# A nanobody against Bordetella parapertussis acylphosphatase

The target is acylphosphatase from Bordetella parapertussis.

Target sequence: MSDAHMETVHVIVKGKVQGVGYRHAAVRRAHMLGVTGWVQNLPDGTVEAVVQGTADQVDHMLEWLRRGPPAAQVRELASERSFEEKRYKHFAQL

Starting nanobody, numbered sequentially along the chain: QVQLVESGGGLVQAGGSLRLSCAASGFTVGTSSMYWYRQAPGKEREWVAAIETRLNIIEYADSVKGRFTISRDNAKNTVYLQMNSLKPEDTAVYYCYVIRGREYWGQGTQVTVSA

Modelled complex:
């Protein structure tokens, strides 16, 4: 699989997204898609993530994040391109 | 400009069928994953179906498995949702959705299923 066109996107997910298995499910989905980065809960009740991969991988992961696991109620997904140069080797739950 | 236009909604009796269409412009359907969402009155928008073009993956929400079929016609740049065995619980506005760097939604098409 080629890394030639890697994208990094910073994401904030709002809604009923903490205490519902969101981060664990995100790690599993990222593994299936080949996406790297991380996911963590923020004190304000939102979930923050960085998603890195090809444009197609990132787009598919973003759609999953908009959906979430069955117990989640995602109200809003905000994303923006990150210009950080760091390369992630796996997708970590922080 | 990415644009999605849904059509095919309407009023139908329980047990009936409808076929929804999502006409896309500004990109080629065959190169993107496409999704259907719906929003019932007083509820949050929920995912219904996905067709992933490059990975050849088709997925459905549990509530519609076996009744709904997503498909595409690349020549018409259109994605379809065939809805069979409709239930009153399927009443919602149905949206076509794509991510291409950012989220794009259609304006939606109303489906009403009467008992």

Every structure and outcome here comes from prediction, and none has been measured.

## The binder residues facing target His60 and Glu63

Ser33Leu, in CDR1, scores below the starting design, our first reference. The serine only grazes target His60, and with leucine the complex cannot be modelled with confidence. There may be too little room here for a branched hydrophobic side chain.

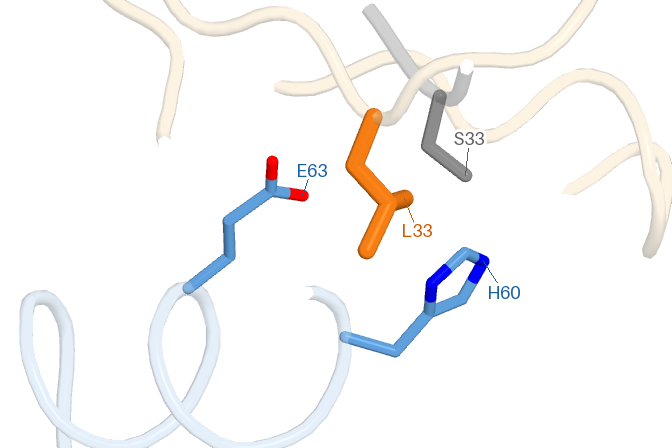
Ser33Leu beside target His60 and Glu63, with the old side chain gray, the new one orange and target residues blue. The close-ups each come from a single predicted structure, whose polar contacts are dashed; the text counts only contacts that most of the models share.

Tyr35Arg, also in CDR1, is predicted to be advantageous and becomes the reference. The tyrosine lies against target Glu63; arginine does too, adds a hydrogen bond to its backbone and brings a complementary charge. The pose shifts, however, so the gain may not be purely local. Binder Ser33 now reaches Glu63 and binder Arg54 meets target His60, while binder Tyr37 loses its hydrogen bond to Glu63.

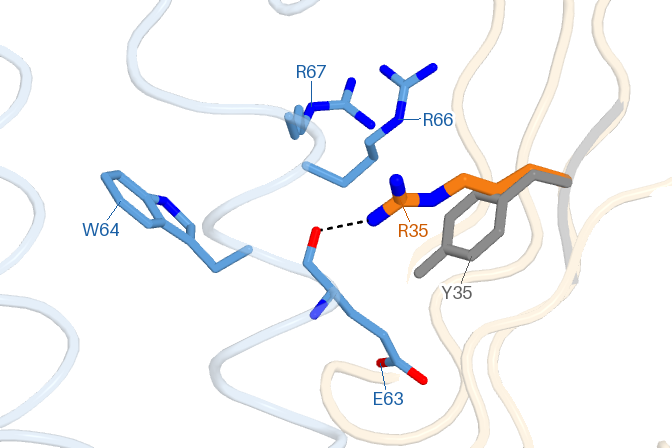
Tyr35Arg with target Glu63, Trp64, Arg66 and Arg67, the old binder superposed on the new pose.

The calculation strongly disfavors Leu55Arg, in CDR2. Leucine rests on target His60, whereas the arginine variant has no dependable pose. Placing a positive charge near target Arg29 is a plausible cause.

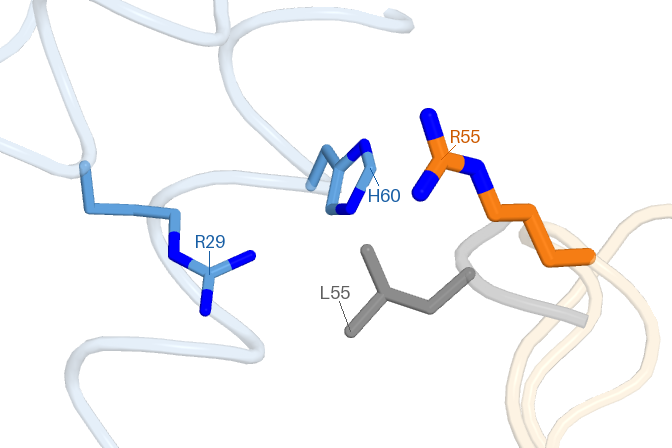
Leu55Arg on the reference pose, with target Arg29 and His60.

Ile99Val, in CDR3, scores far above the reference and replaces it. Isoleucine packs against target Leu62 and Glu63. Valine, one carbon smaller, keeps both, adds target Asp59 and makes a backbone hydrogen bond to Glu63. Nearby, binder Arg35 forms a salt bridge with Glu63, binder Ser33 switches its hydrogen bond to target His60, and binder Leu55 reaches target Met32. Trimming the side chain probably lets the nanobody seat better against this helix.

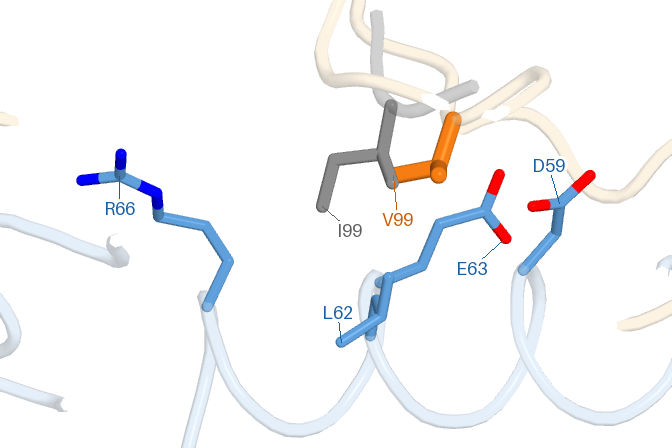
Ile99Val with target Asp59, Leu62, Glu63 and Arg66.

## Around the target's helical arginines

Arg35Tyr/Glu59Leu is computed to be highly unfavorable. It removes the side chains that form salt bridges from CDR1 to target Glu63 and from CDR2 to target Arg29 and Arg67, and no reliable complex emerges. Neither replacement can pair with a charge, but this design alone cannot tell us which loss matters.

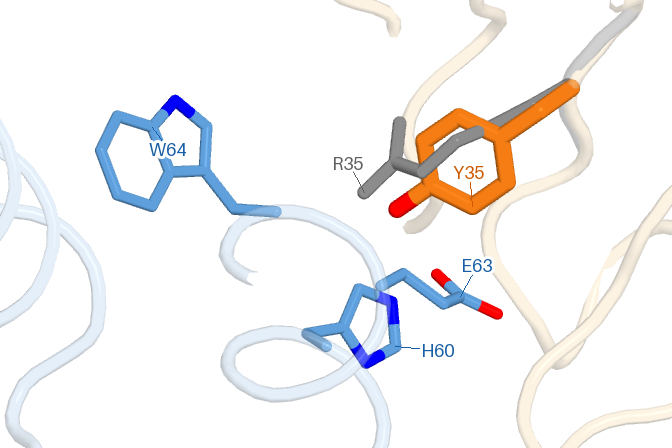
Arg35Tyr on the reference pose, with target His60, Glu63 and Trp64.

Tyr97Asn, in CDR3, is predicted to be very damaging. The tyrosine ring lies against target Glu63 and Arg66, whose long side chains offer good packing surface despite their charged tips. Asparagine is probably too short to cover them, and the docking becomes uncertain.

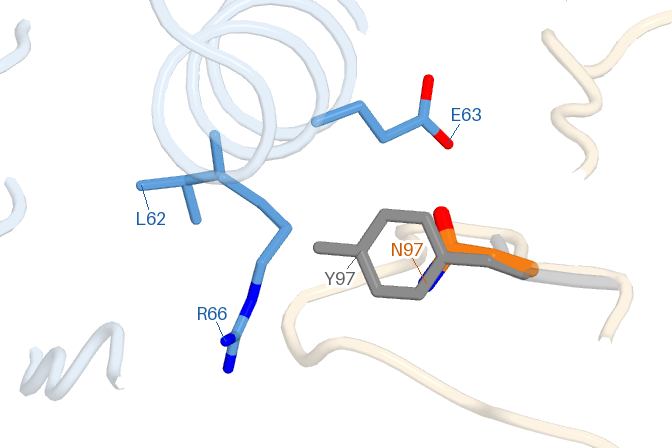
Tyr97Asn on the reference pose, with target Leu62, Glu63 and Arg66.

## CDR1 at target His60

Thr31Tyr/Ser33His falls far below the reference. Thr31 just brushes target Asp56 and Ser33 hydrogen-bonds to target His60; with rings at both positions, the binder has no clear placement. Crowding seems likely, although either mutation could be responsible.

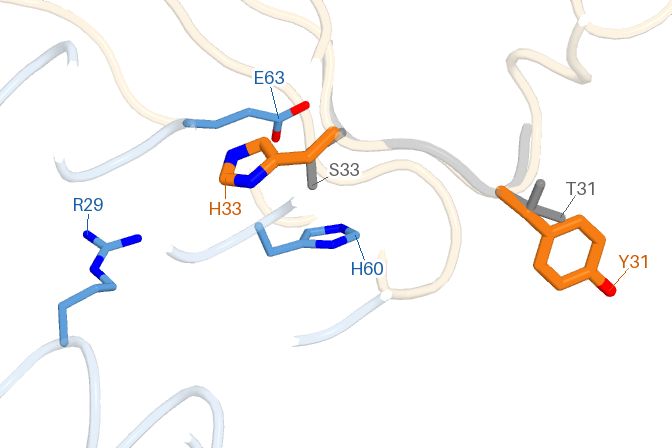
Thr31Tyr/Ser33His on the reference pose, with target Arg29, His60 and Glu63.

Ser33Asn is also predicted to be very harmful. Locally it looks attractive, since asparagine keeps serine's hydrogen bond to target His60, packs against it and adds a bond to target Glu63. But in CDR2, Arg54 lets go of target Leu33, and Leu55 of target Arg29 and Met32. I suspect the larger side chain props that loop away from the surface, so an extra hydrogen bond is paid for in packing.

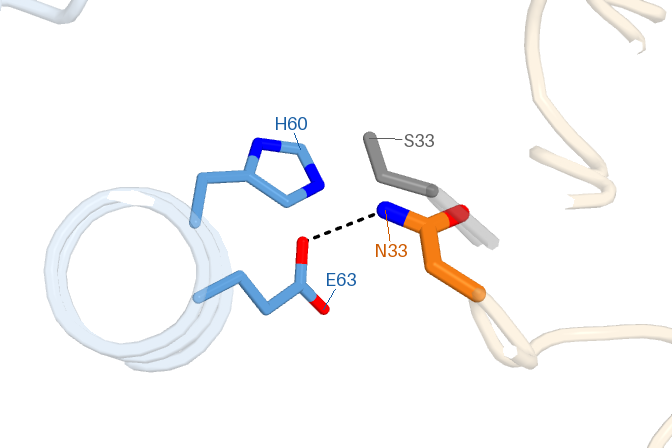
Ser33Asn with target His60 and Glu63.

## The CDR2 and CDR3 contacts

Glu59Asp, in CDR2, is strongly disfavored by the calculation. Glutamate bridges target Arg29 and Arg67, and aspartate yields no convincing pose. The charge is unchanged and the side chain only one methylene shorter, which suggests that reach matters here as well as charge.

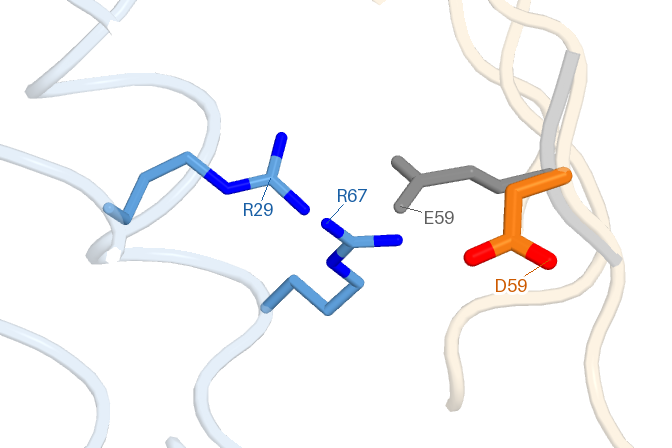
Glu59Asp on the reference pose, with target Arg29 and Arg67.

Val99Glu/Gly101Ile scores far below the reference, with no trustworthy model of the complex. Valine sits against target Asp59, Leu62 and Glu63, so glutamate would put a negative charge among acids. Binder Gly101 hydrogen-bonds to Asp59 through its backbone, an approach that isoleucine could obstruct. Either might be enough.

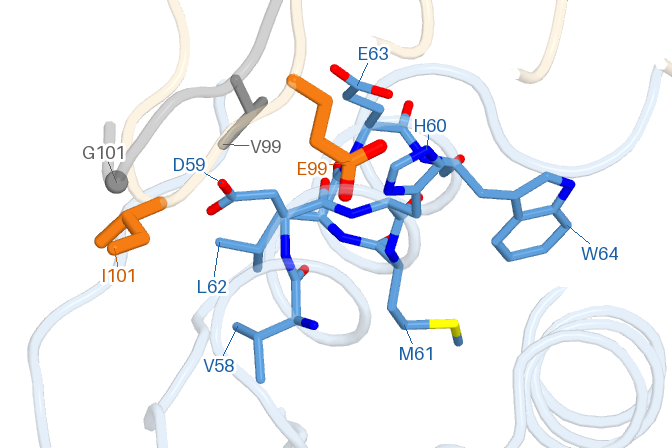
Val99Glu/Gly101Ile on the reference pose, with target residues Val58 through Trp64.

Gly30Ser/Arg54Leu is computed to be favorable, and both mutations pass into the reference. Position 30, in CDR1, makes no persistent target contact before or after. In CDR2, leucine gives up arginine's salt bridge to target Asp56, keeps the packing on target Leu33 and His60, and adds target Gln57. A hydrophobic side chain beside Leu33 makes chemical sense, though the two mutations are not tested separately.

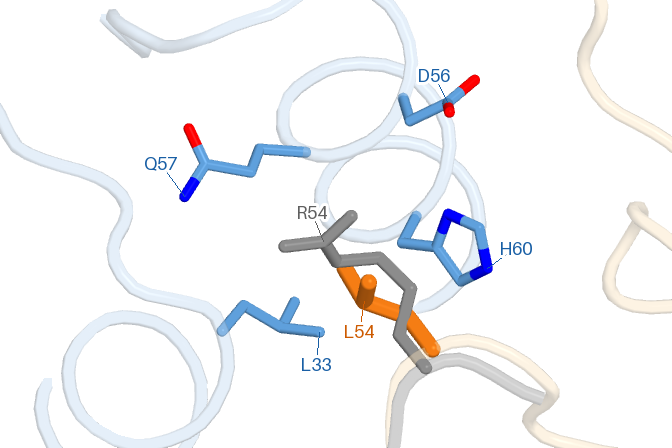
Arg54Leu with target Leu33, Asp56, Gln57 and His60.

## Target Glu63 and the surrounding loops

Thr28Ser/Arg35Tyr is predicted to be tolerated, scoring about level with the reference, and is not kept. Binder position 28 has no steady contact with the target as either residue. Tyr35 still packs against target Glu63 and exchanges the salt bridge for a hydrogen bond. Binder Glu52 picks up target His60, while it and binder Leu55 lose target Arg29. So position 35 need not be charged in this background, which points to Glu59Leu as the likelier problem in the earlier pair.

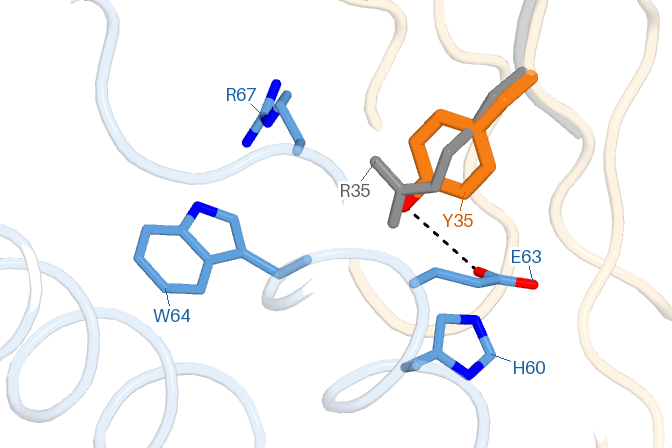
Arg35Tyr with target His60, Glu63, Trp64 and Arg67.

The calculation rates Leu54Val/Val99Asn as highly unfavorable and cannot settle on a pose. Leu54 spans target Leu33, Gln57 and His60, and Val99 covers target Asp59, Leu62 and Glu63. Shortening one side chain and making the other polar could weaken both patches, but their shares cannot be separated.

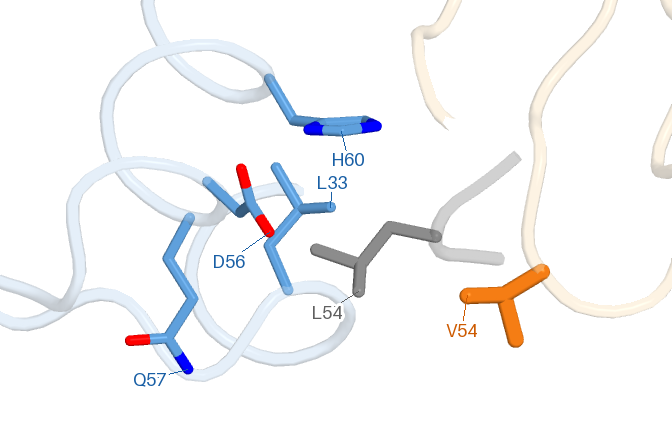
Leu54Val on the reference pose, with target Leu33, Asp56, Gln57 and His60.

Arg100Lys/Gly101Ala, in CDR3, is predicted to be severely damaging, conservative as it looks. Arg100 only skims target Asp56 and Asp59, Gly101 makes its backbone bond to Asp59, and the variant cannot be docked reliably. The loop may depend on glycine's conformational freedom, on arginine's particular shape, or on both.

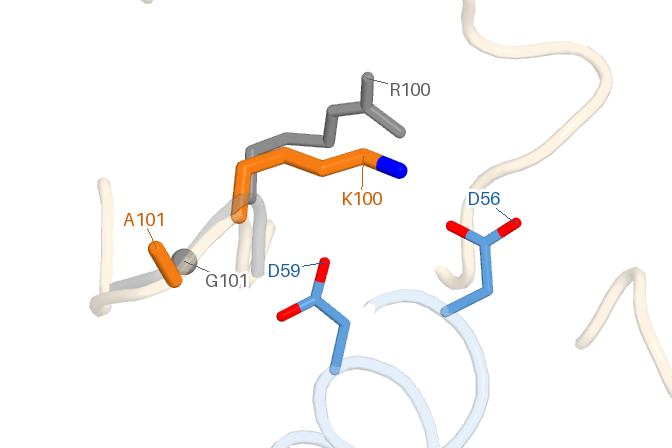
Arg100Lys/Gly101Ala with target Asp56 and Asp59.

Arg35Tyr/Thr53Ile scores above the reference and takes its place. Tyrosine keeps the packing on target Glu63 without arginine's salt bridge, and framework Tyr37 regains its hydrogen bond to that glutamate. Binder Glu52 gains target His60, while binder Val99 loses its backbone bond to Glu63. Position 53, in CDR2, makes only glancing contact with His60 as either residue. Since Arg35Tyr was neutral alongside Thr28Ser, the isoleucine may contribute, perhaps by shaping the loop, but its contacts do not explain the gain.

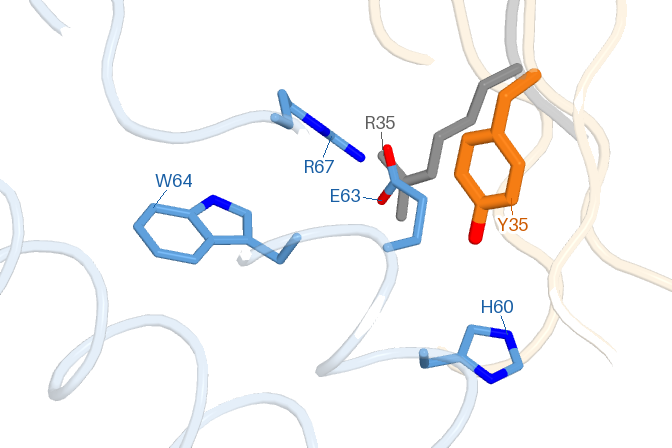
Arg35Tyr with target His60, Glu63, Trp64 and Arg67.

## CDR3 and the charged contacts

Tyr97Asn/Val99Ile is computed to be very unfavorable. Asparagine loses the tyrosine's hold on target Glu63 and Arg66, and isoleucine keeps target Leu62 and Glu63 but drops target Asp59. The hydrogen bonds from binder Ser33 to target His60 and from binder Tyr37 to Glu63 also disappear. Both results fit the earlier single mutations, which favored tyrosine at 97 and valine at 99.

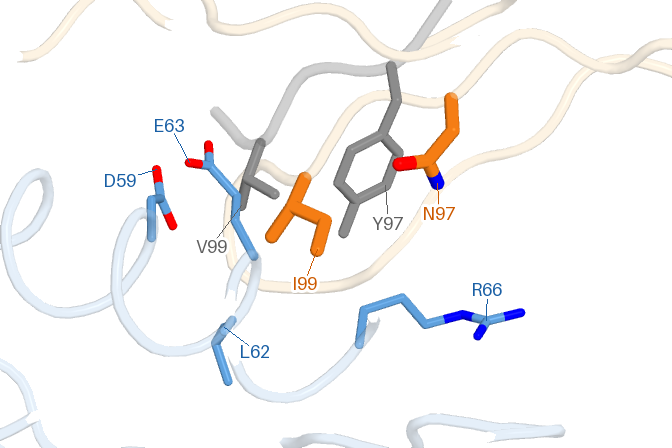
Tyr97Asn/Val99Ile with target Asp59, Leu62, Glu63 and Arg66.

Glu59Lys scores far below the reference. In place of glutamate's salt bridges to target Arg29 and Arg67, it points a positive charge toward them. Repulsion is the natural explanation for the lack of a credible pose.

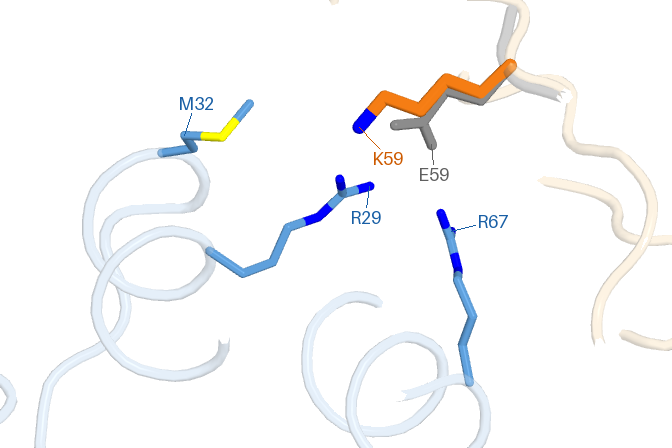
Glu59Lys on the reference pose, with target Arg29, Met32 and Arg67.

Arg100Asn is predicted to be strongly harmful. Both side chains make only marginal contact with target Asp59, so the local contacts explain little. Yet the pose shifts: binder Tyr37 loses its bond to target Glu63, binder Glu52 leaves target His60, and binder Leu54 leaves target Gln57. Arginine may support the loop's shape or attract the nearby acids from a distance.

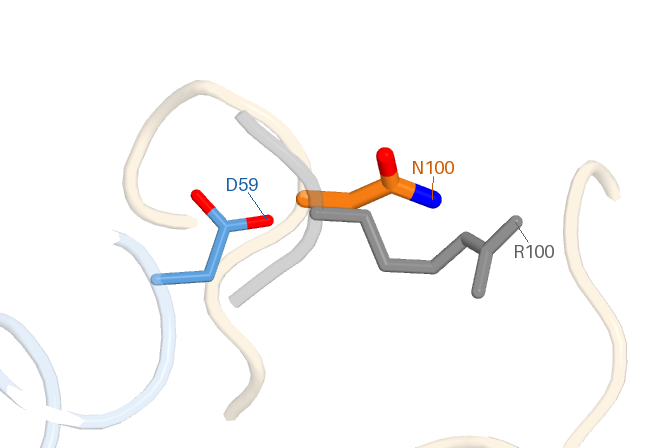
Arg100Asn with target Asp59.

## What this target wants from a binder

The best design is the one made by Arg35Tyr/Thr53Ile. Relative to the start it carries Gly30Ser/Thr53Ile/Arg54Leu/Ile99Val, with position 35 back at tyrosine. It scores far above the starting nanobody, and its interface is predicted with confidence.

Final sequence: QVQLVESGGGLVQAGGSLRLSCAASGFTVSTSSMYWYRQAPGKEREWVAAIEILLNIIEYADSVKGRFTISRDNAKNTVYLQMNSLKPEDTAVYYCYVVRGREYWGQGTQVTVSA

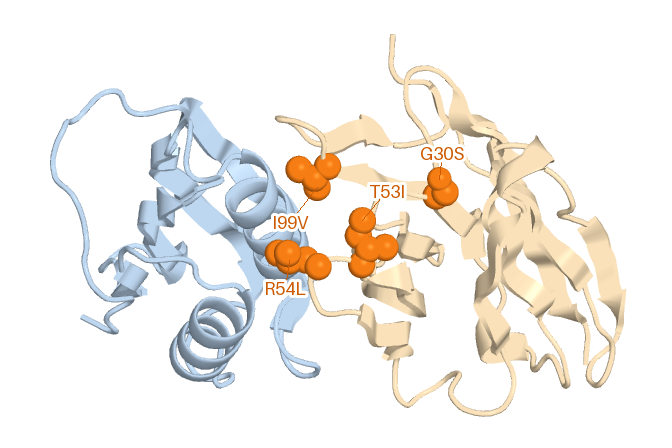
The final complex, with the target pale blue, the binder pale orange and side chains that differ from the start as orange spheres.

The predictions favor close packing on the target's helical face, centered on His60, Glu63 and Arg66. On the binder, that means a compact valine at 99, a tyrosine at 97 and a small serine at 33 that hydrogen-bonds to His60. Position 35 accepts tyrosine or arginine against Glu63, depending on its surroundings. Leucines at 54 and 55 cover target Leu33 and Met32, and the best design has isoleucine beside them at 53.

Among the charges, the clearest predicted preference is for glutamate at binder position 59, long enough to reach target Arg29 and Arg67. Binder Glu103 pairs with target Arg66, and framework Tyr37, Trp47 and Trp105 pack around Arg66 and Arg67, though none of these is varied. Binder Arg100 and Gly101 are best kept beside target Asp59, even though the arginine makes little direct contact.

The calculations argue against enlarging binder position 33, placing positive charge at 55 or 59, shortening 59 or 97, and adding bulk at 99. Polar residues at 99 also fare badly, though only in paired mutations. A new hydrogen bond is not predicted to help when packing is lost elsewhere.